The target was pathogenesis-related protein 1 from Mesangiospermae.

Target sequence: MFAVLVGALVLPSKAQDSPQDFVNAHNQARSAVGVGPIQWDERVAAYARSYANQRRGDCRLVHSGGPYGENLAWGSGDLSGVRAVNMWVNEKANYNYALNTCNGVCGHYTQVVWRKSVRLGCAKVRCNNGGTIIVCSYDPPGNFNNEKPY

Starting minibinder sequence: MQKVKRAMATEDSVIYRNARGQEVTVPIAAMVAALASATGDDPDRIRDHLLRAISAGKMSGILNAAHERMGDREPSRATLRDMRRRIKEAAR

Here is the predicted structure of the unmutated complex.
């Protein structure tokens, strides 16, 4: 109800970075291919947050090497969480489901729609140099060779 | 002529607006292959330097310098060598 105050109006469609924004963006892509919803998990999110904070100094697109599946995104200024998920989902155009092959890059999309990944945690940090790094972690991890995401 | 002002990336792709305002996705593997072909440098080192240049926020300037040399045409070998030099400098 506070959102109705004129003096503090925060318009819908501003940068969307909440846990529910990340979950909804994933579940739109998952439902489009008949995969069950992924749910926010605070333990997975704490991992993603810790790793994103480690990257604040250099904004490097380097995987954490931890126990979860992982998608990374970088922006030169602000990058919204929903925009990052949409970047990953747009790789669907490169994915051939019938053959389980990629024409180019599709591994971020296949992790988003990975049926067996049921717990999600994401984090966004603004780096010291002005860029943005976004980390999403997936439990169980997806993208096993020779296995379709769904 | 519009300059590249914003970019996004994954470890596999750079996404930016071209001079016509269109959002384009360029695979990093394709950039590495073109740069390796033009320079003879080790593609693994090119990839590492490129990812560091991206994360340092230097890629827009590198793309703008290349665009000034070639417009919307395919980059020449000379342009690719200049890009490689700038990427290496940005990765320090």
């Amino acid at each position: 109800m506070f959102a109705v105050l004129v003096g503090a109006l925060v318009l819908p469609s501003k940068a969307q970075d909440s846990p529910q924004d990340f979950v909804n963006a994933h579940n739109q892509a998952r439902s489009a291919v008949g995969v069950g919803p992924i749910q926010w998990d605070e333990r997975v999110a704490a991992y993603a947050r810790s790793y994103a904070n480690q990257r604040r100094g250099d904004c490097r697109l380097v995987h954490s090497g931890g126990p979860y599946g992982e998608n990374l995104a970088w922006g030169s200024g602000d990058l919204s969480g929903v925009r990052a998920v949409n970047m990953w989902v747009n790789e669907k155009a490169n994915y051939n489901y019938a053959l389980n092959t990629c024409n180019g890059v599709c591994g971020h999309y296949t992790q988003v729609v990975w049926r067996k990944s049921v717990r999600l945690g994401c984090a966004k940090v603004r780096c010291n140099n002005g860029g943005t790094i976004i980390v999403c972690s997936y439990d169980p991890p997806g993208n096993f060779n020779n296995e379709k995401p769904y | 002529m519009q300059k590249v002002k914003r970019a996004m990336a994954t470890e596999d792709s750079v996404i930016y607006r071209n001079a016509r305002g269109q959002e384009v996705t360029v695979p990093i593997a394709a950039m590495v292959a073109a740069l390796a072909s033009a320079t003879g440098d080790d593609p693994d080192r090119i990839r590492d330097h490129l990812l560091r240049a991206i994360s340092a926020g230097k890629m827009s300037g590198i793309l703008n310098a290349a665009h000034e040399r070639m417009g919307d045409r395919e980059p020449s070998r000379a342009t690719l060598r200049d890009m490689r030099r700038r990427i290496k400098e940005a990765a320090r």

All structures and outcomes here came from computation, and none was measured in an assay.

The first variant changed binder glutamate 23 to glutamine and isoleucine 54 to glutamate, and the prediction was a large loss in affinity. In the parent, Glu23 formed a salt bridge with target Arg83, and Ile54 rested against target Trp74. The variant could not be placed reliably. Removing a charge pair and setting a carboxylate beside an aromatic ring could each have contributed.

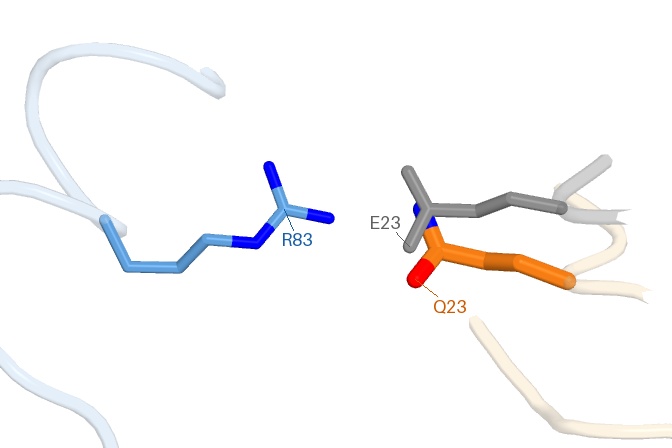
Glutamate 23 to glutamine, laid onto the parent's pose near target Arg83, with the old side chain gray, the new one orange and the target blue. The close-ups each come from a single predicted structure, whose polar contacts are dashed; the text counts only contacts that most of the models share.

For alanine 9 to aspartate with glutamate 11 to glutamine, the computed verdict was strongly unfavorable. Ala9 had lain against target Trp74 and paired with its backbone, while Glu11 hydrogen-bonded to target His63 and His108. No dependable binding geometry emerged. Burying a charge where two strands meet was a plausible cost, though neither mutation was tested alone.

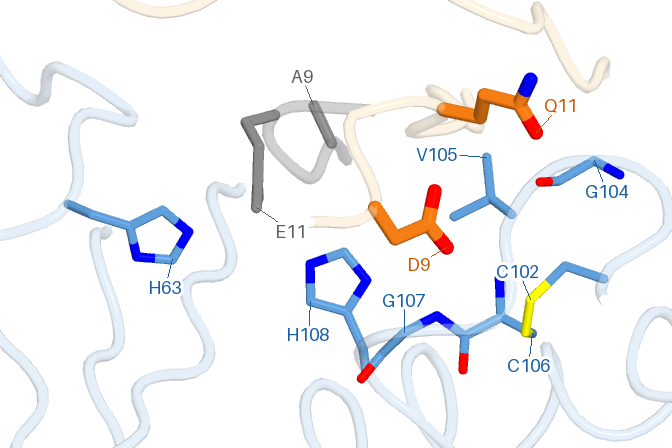
Alanine 9 to aspartate and glutamate 11 to glutamine, laid onto the parent's pose near target His63, Val105 and His108.

Changing arginine 6 to valine and serine 37 to glutamate raised predicted affinity greatly. Arg6 had only grazed target Ser76, Gly77 and Asp78, whereas Val6 packed against target Trp74 and hydrogen-bonded to Ser76 through its backbone. Binder Thr10 gained contact with target Met87, while binder Ala7 lost its Trp74 contact and a backbone bond to Ser76. Position 37 made no lasting target contact in either form. Valine, nonpolar and suited to strands, was thus the likelier cause, although it was not isolated. This variant became the parent.

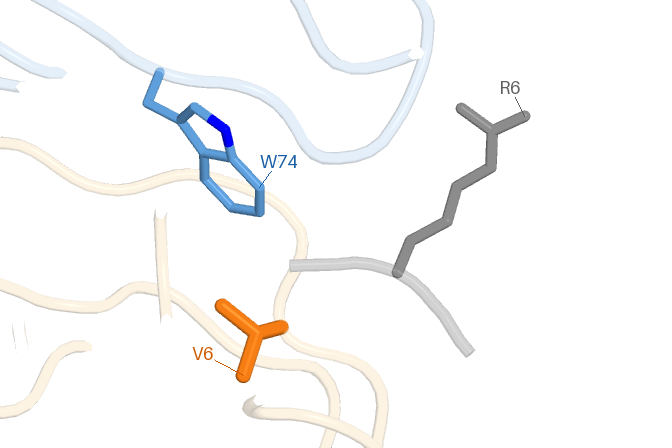
Arginine 6 to valine beside target Trp74, with the old binder laid onto the new pose.

With glutamate 23 to histidine and serine 55 to tryptophan, the binder was expected to bind far less avidly than the parent. His23 gave up the salt bridge to target Arg83. Trp55 lay against target Arg60, Leu61 and Trp74 but lacked serine's hydrogen bond to the backbone of target Cys59, and binder Asp48 lost its bridge to Arg60. The added bulk apparently could not replace these polar links.

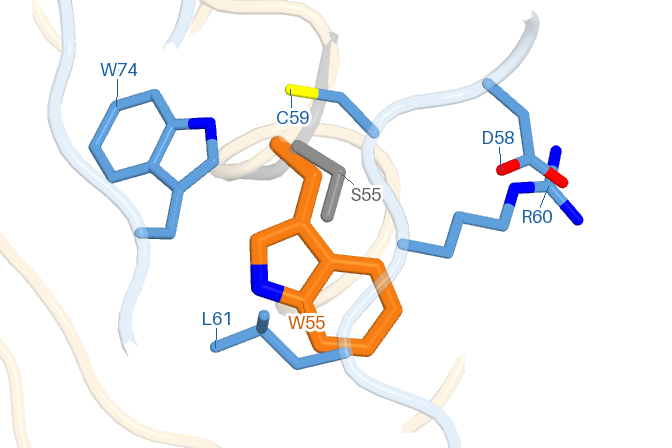
Serine 55 to tryptophan among target Cys59, Arg60, Leu61 and Trp74.

Alanine 9 to valine with alanine 56 to leucine read as a large loss in predicted affinity. Ala9 had paired with the backbone of target Trp74, and Ala56 had only brushed target Asn129. The variant's placement was too uncertain to assign contacts, so crowding at the paired strands remained only a possible explanation.

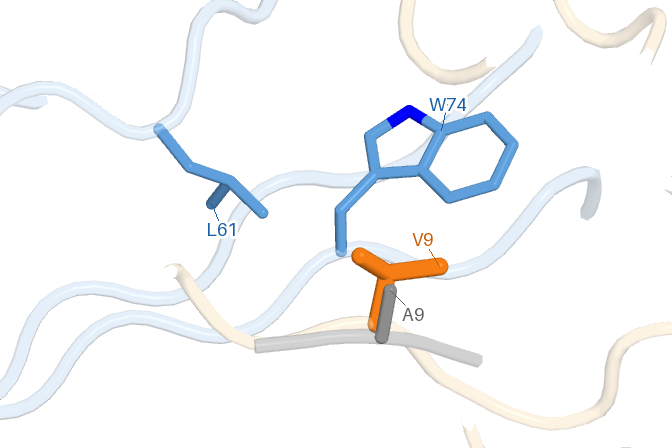
Alanine 9 to valine near target Leu61 and Trp74.

On methionine 8 to arginine, the modelled verdict was neutral, and the parent was retained. Like methionine, Arg8 packed against target Leu79, Arg83 and Met87, presumably through its aliphatic stem, though it brought a like charge near Arg83. The binder also lost the Glu23 salt bridge, the Val6 bond to target Ser76 and the Thr10 contact with Met87. The contacts did not explain why this cost so little.

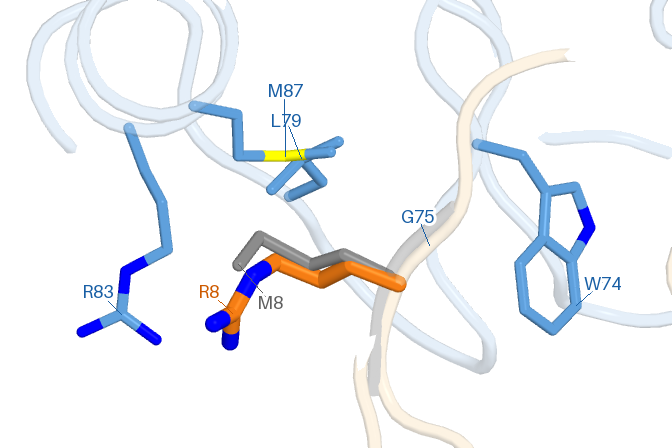
Methionine 8 to arginine beside target Leu79, Arg83 and Met87.

Introducing alanine 7 to tyrosine and isoleucine 54 to phenylalanine lowered predicted affinity. Tyr7 kept its backbone pairing with target Ser76 and added a backbone bond to that residue. Phe54 still met target Trp74, which binder Ala9 now packed against too. Nothing in these contacts accounted for the decline, although a rigid ring at position 54 may have fitted less well than isoleucine.

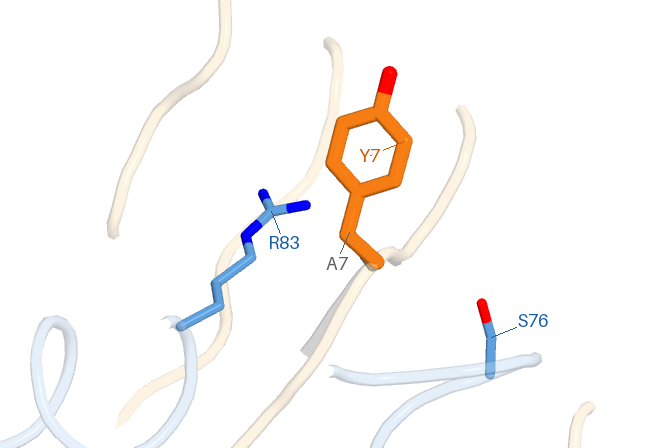
Alanine 7 to tyrosine near target Ser76 and Arg83.

The variant carrying methionine 8 to glutamine and serine 55 to asparagine was predicted to bind much less avidly than the parent. The binder shifted, and Gln8 left the patch formed by target Leu79, Arg83 and Met87, only skimming target His63, Glu70 and Asn143. Asn55 bonded to the target backbone at Leu61 instead of Cys59. Binder Val6 lost its hold on target Trp74 and Ser76, and binder Thr10 parted from Met87. Either mutation could have prompted the shift.

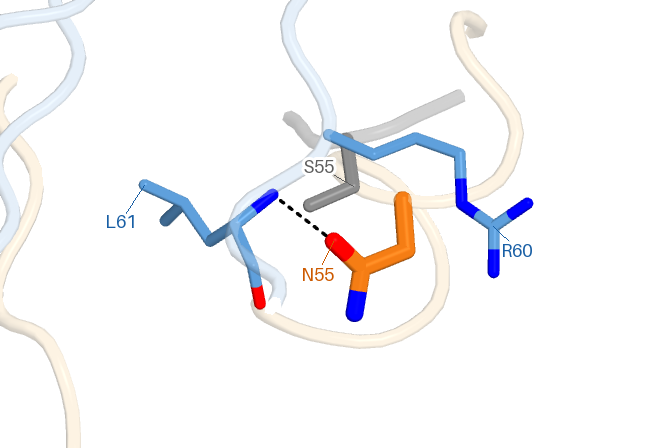
Serine 55 to asparagine near target Arg60 and Leu61, with the old binder laid onto the new pose.

The prediction for threonine 10 to tyrosine was a steep fall in affinity. Thr10 had nestled against target Met87 and His108, and with tyrosine no trustworthy arrangement was found. A site that accommodated a small branched side chain probably had too little room for a phenol ring.

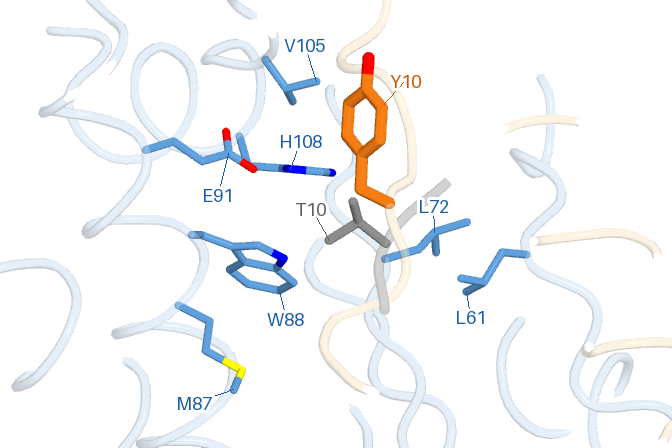
Threonine 10 to tyrosine among target Leu72, Met87, Trp88 and His108.

For alanine 7 to leucine, the computed verdict was favorable. Leu7 preserved the backbone pairing with target Ser76 and made a further backbone bond to it, but gained no side-chain packing. The benefit may have been indirect, since leucine suits a strand somewhat better than alanine does. The mutation was carried forward into the new parent.

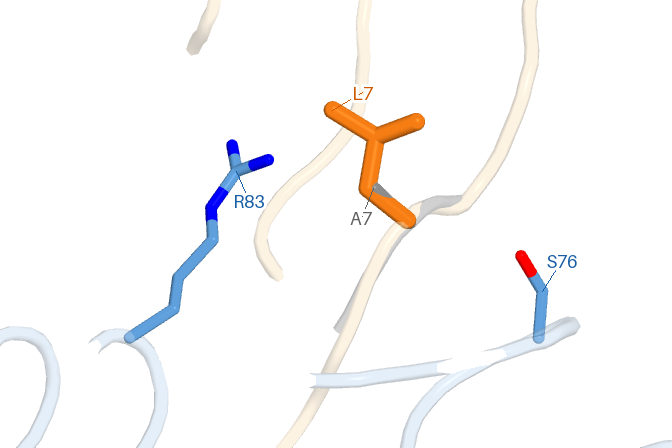
Alanine 7 to leucine near target Ser76 and Arg83.

Changing glutamate 11 to arginine and isoleucine 15 to valine left predicted affinity about the same, and the parent stood. Arg11 traded hydrogen bonds with target His63 and His108 for bonding to the backbone of target Leu61, while packing against Leu61 and His63. The shorter Val15 scarcely reached target Met87, which Ile15 had rested on. The new contacts may have offset those lost.

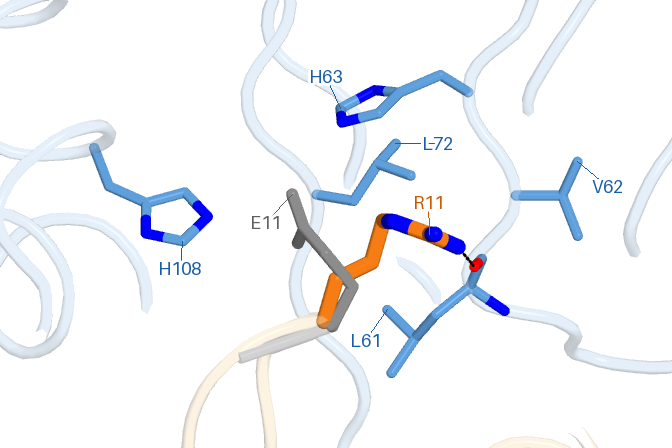
Glutamate 11 to arginine among target Leu61, His63 and His108.

With isoleucine 15 to threonine and arginine 52 to valine, the binder was expected to bind about as avidly as the parent. Thr15 kept only a glancing contact with target Met87. Val52 still packed against target Arg60, without arginine's like charge. Relief of repulsion may have balanced poorer packing, or neither mattered much. Neither mutation was kept.

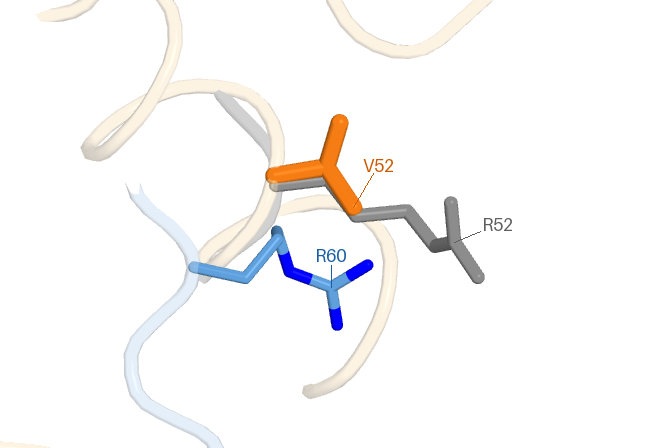
Arginine 52 to valine beside target Arg60.

Isoleucine 54 to tryptophan, made alone, read as a large loss in modelled affinity. Ile54 had packed against target Trp74, yet the larger Trp54 hardly met it. The indole probably could not settle into the space isoleucine occupied, so a bigger side chain gave less contact.

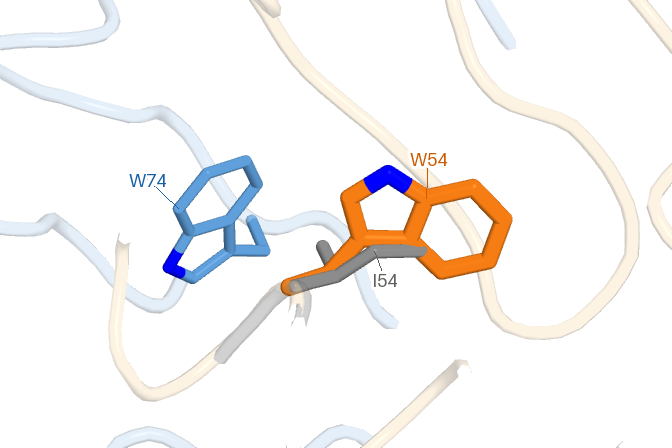
Isoleucine 54 to tryptophan beside target Trp74.

When isoleucine 15 to phenylalanine accompanied isoleucine 54 to tryptophan, the predicted verdict was strongly unfavorable. Phe15 maintained the packing on target Met87, but Trp54 again made little contact with target Trp74. The tryptophan had sufficed for a large loss by itself, and phenylalanine did not rescue it.

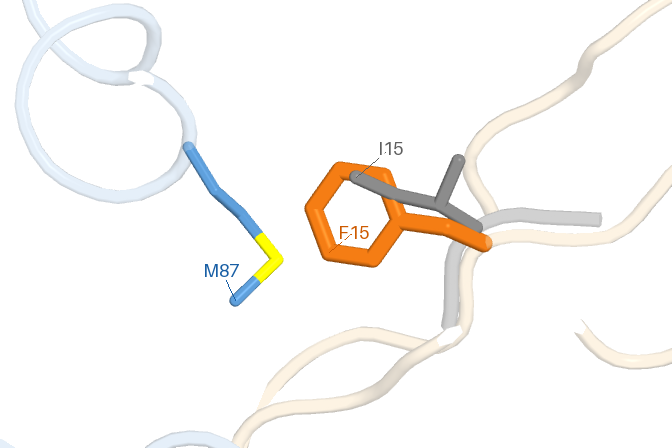
Isoleucine 15 to phenylalanine beside target Met87.

Introducing alanine 9 to serine and serine 55 to arginine lowered predicted affinity sharply. Ser9 retained the backbone pairing with target Trp74. Arg55 bonded to the target backbone at Asp58 rather than Cys59 and placed a positive charge near target Arg60. Binder Asp48 lost its bridge to Arg60, and binder Glu11 its packing on target His63, although the charge of binder Arg52 no longer lay near Arg60. Disruption around that target loop was a plausible cause, but a cost from Ser9 could not be excluded.

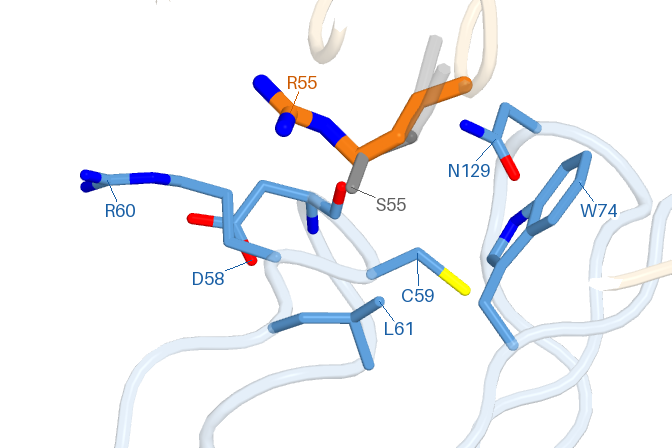
Serine 55 to arginine among target Asp58, Cys59, Arg60 and Asn129.

The variant with leucine 7 to threonine was expected to bind about as avidly as the parent, which was retained. Thr7 kept the backbone pairing with target Ser76 but lost the additional bond to it. That bond therefore seemed dispensable, and threonine's preference for strands may have served as well as leucine's.

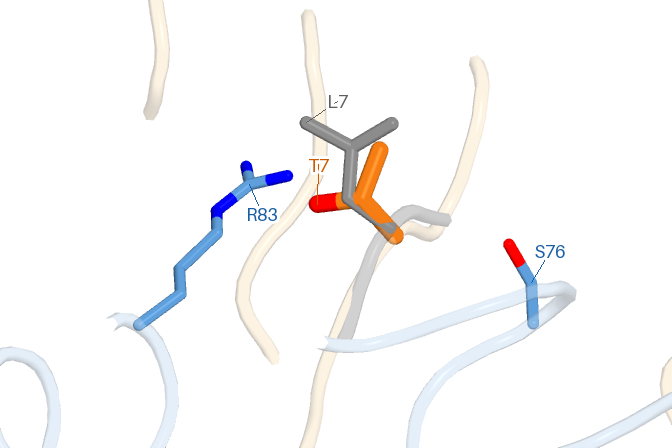
Leucine 7 to threonine near target Ser76 and Arg83.

The best design overall combined arginine 6 to valine, alanine 7 to leucine and serine 37 to glutamate. Its interface was modelled with confidence, and it was predicted to bind far better than the starting design.

Final sequence: MQKVKVLMATEDSVIYRNARGQEVTVPIAAMVAALAEATGDDPDRIRDHLLRAISAGKMSGILNAAHERMGDREPSRATLRDMRRRIKEAAR

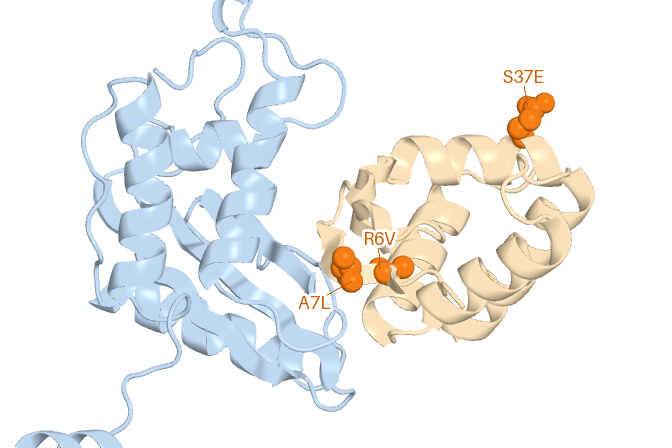
The whole final complex, with the target pale blue, the binder pale orange and the side chains that differ from the start as orange spheres.

The predictions favored a binder strand paired through positions 7 and 9 with the backbone of target Ser76 and Trp74. Along it, they favored valine at 6 against Trp74, leucine or threonine at 7, and a long side chain at 8 across target Leu79, Arg83 and Met87, followed by small alanine at 9 and compact threonine at 10. On the binder's helix, they favored isoleucine at 54 against Trp74 and serine at 55 bonded to the backbone of target Cys59. Acidic residues at 23 and 48 complemented target Arg83 and Arg60, while binder positions 11, 15 and 52 appeared more tolerant. The clearest things to avoid were large aromatic rings at 10 and 54. Replacing binder Ala9, Glu23 or Ser55 also accompanied large predicted losses, though always alongside another mutation.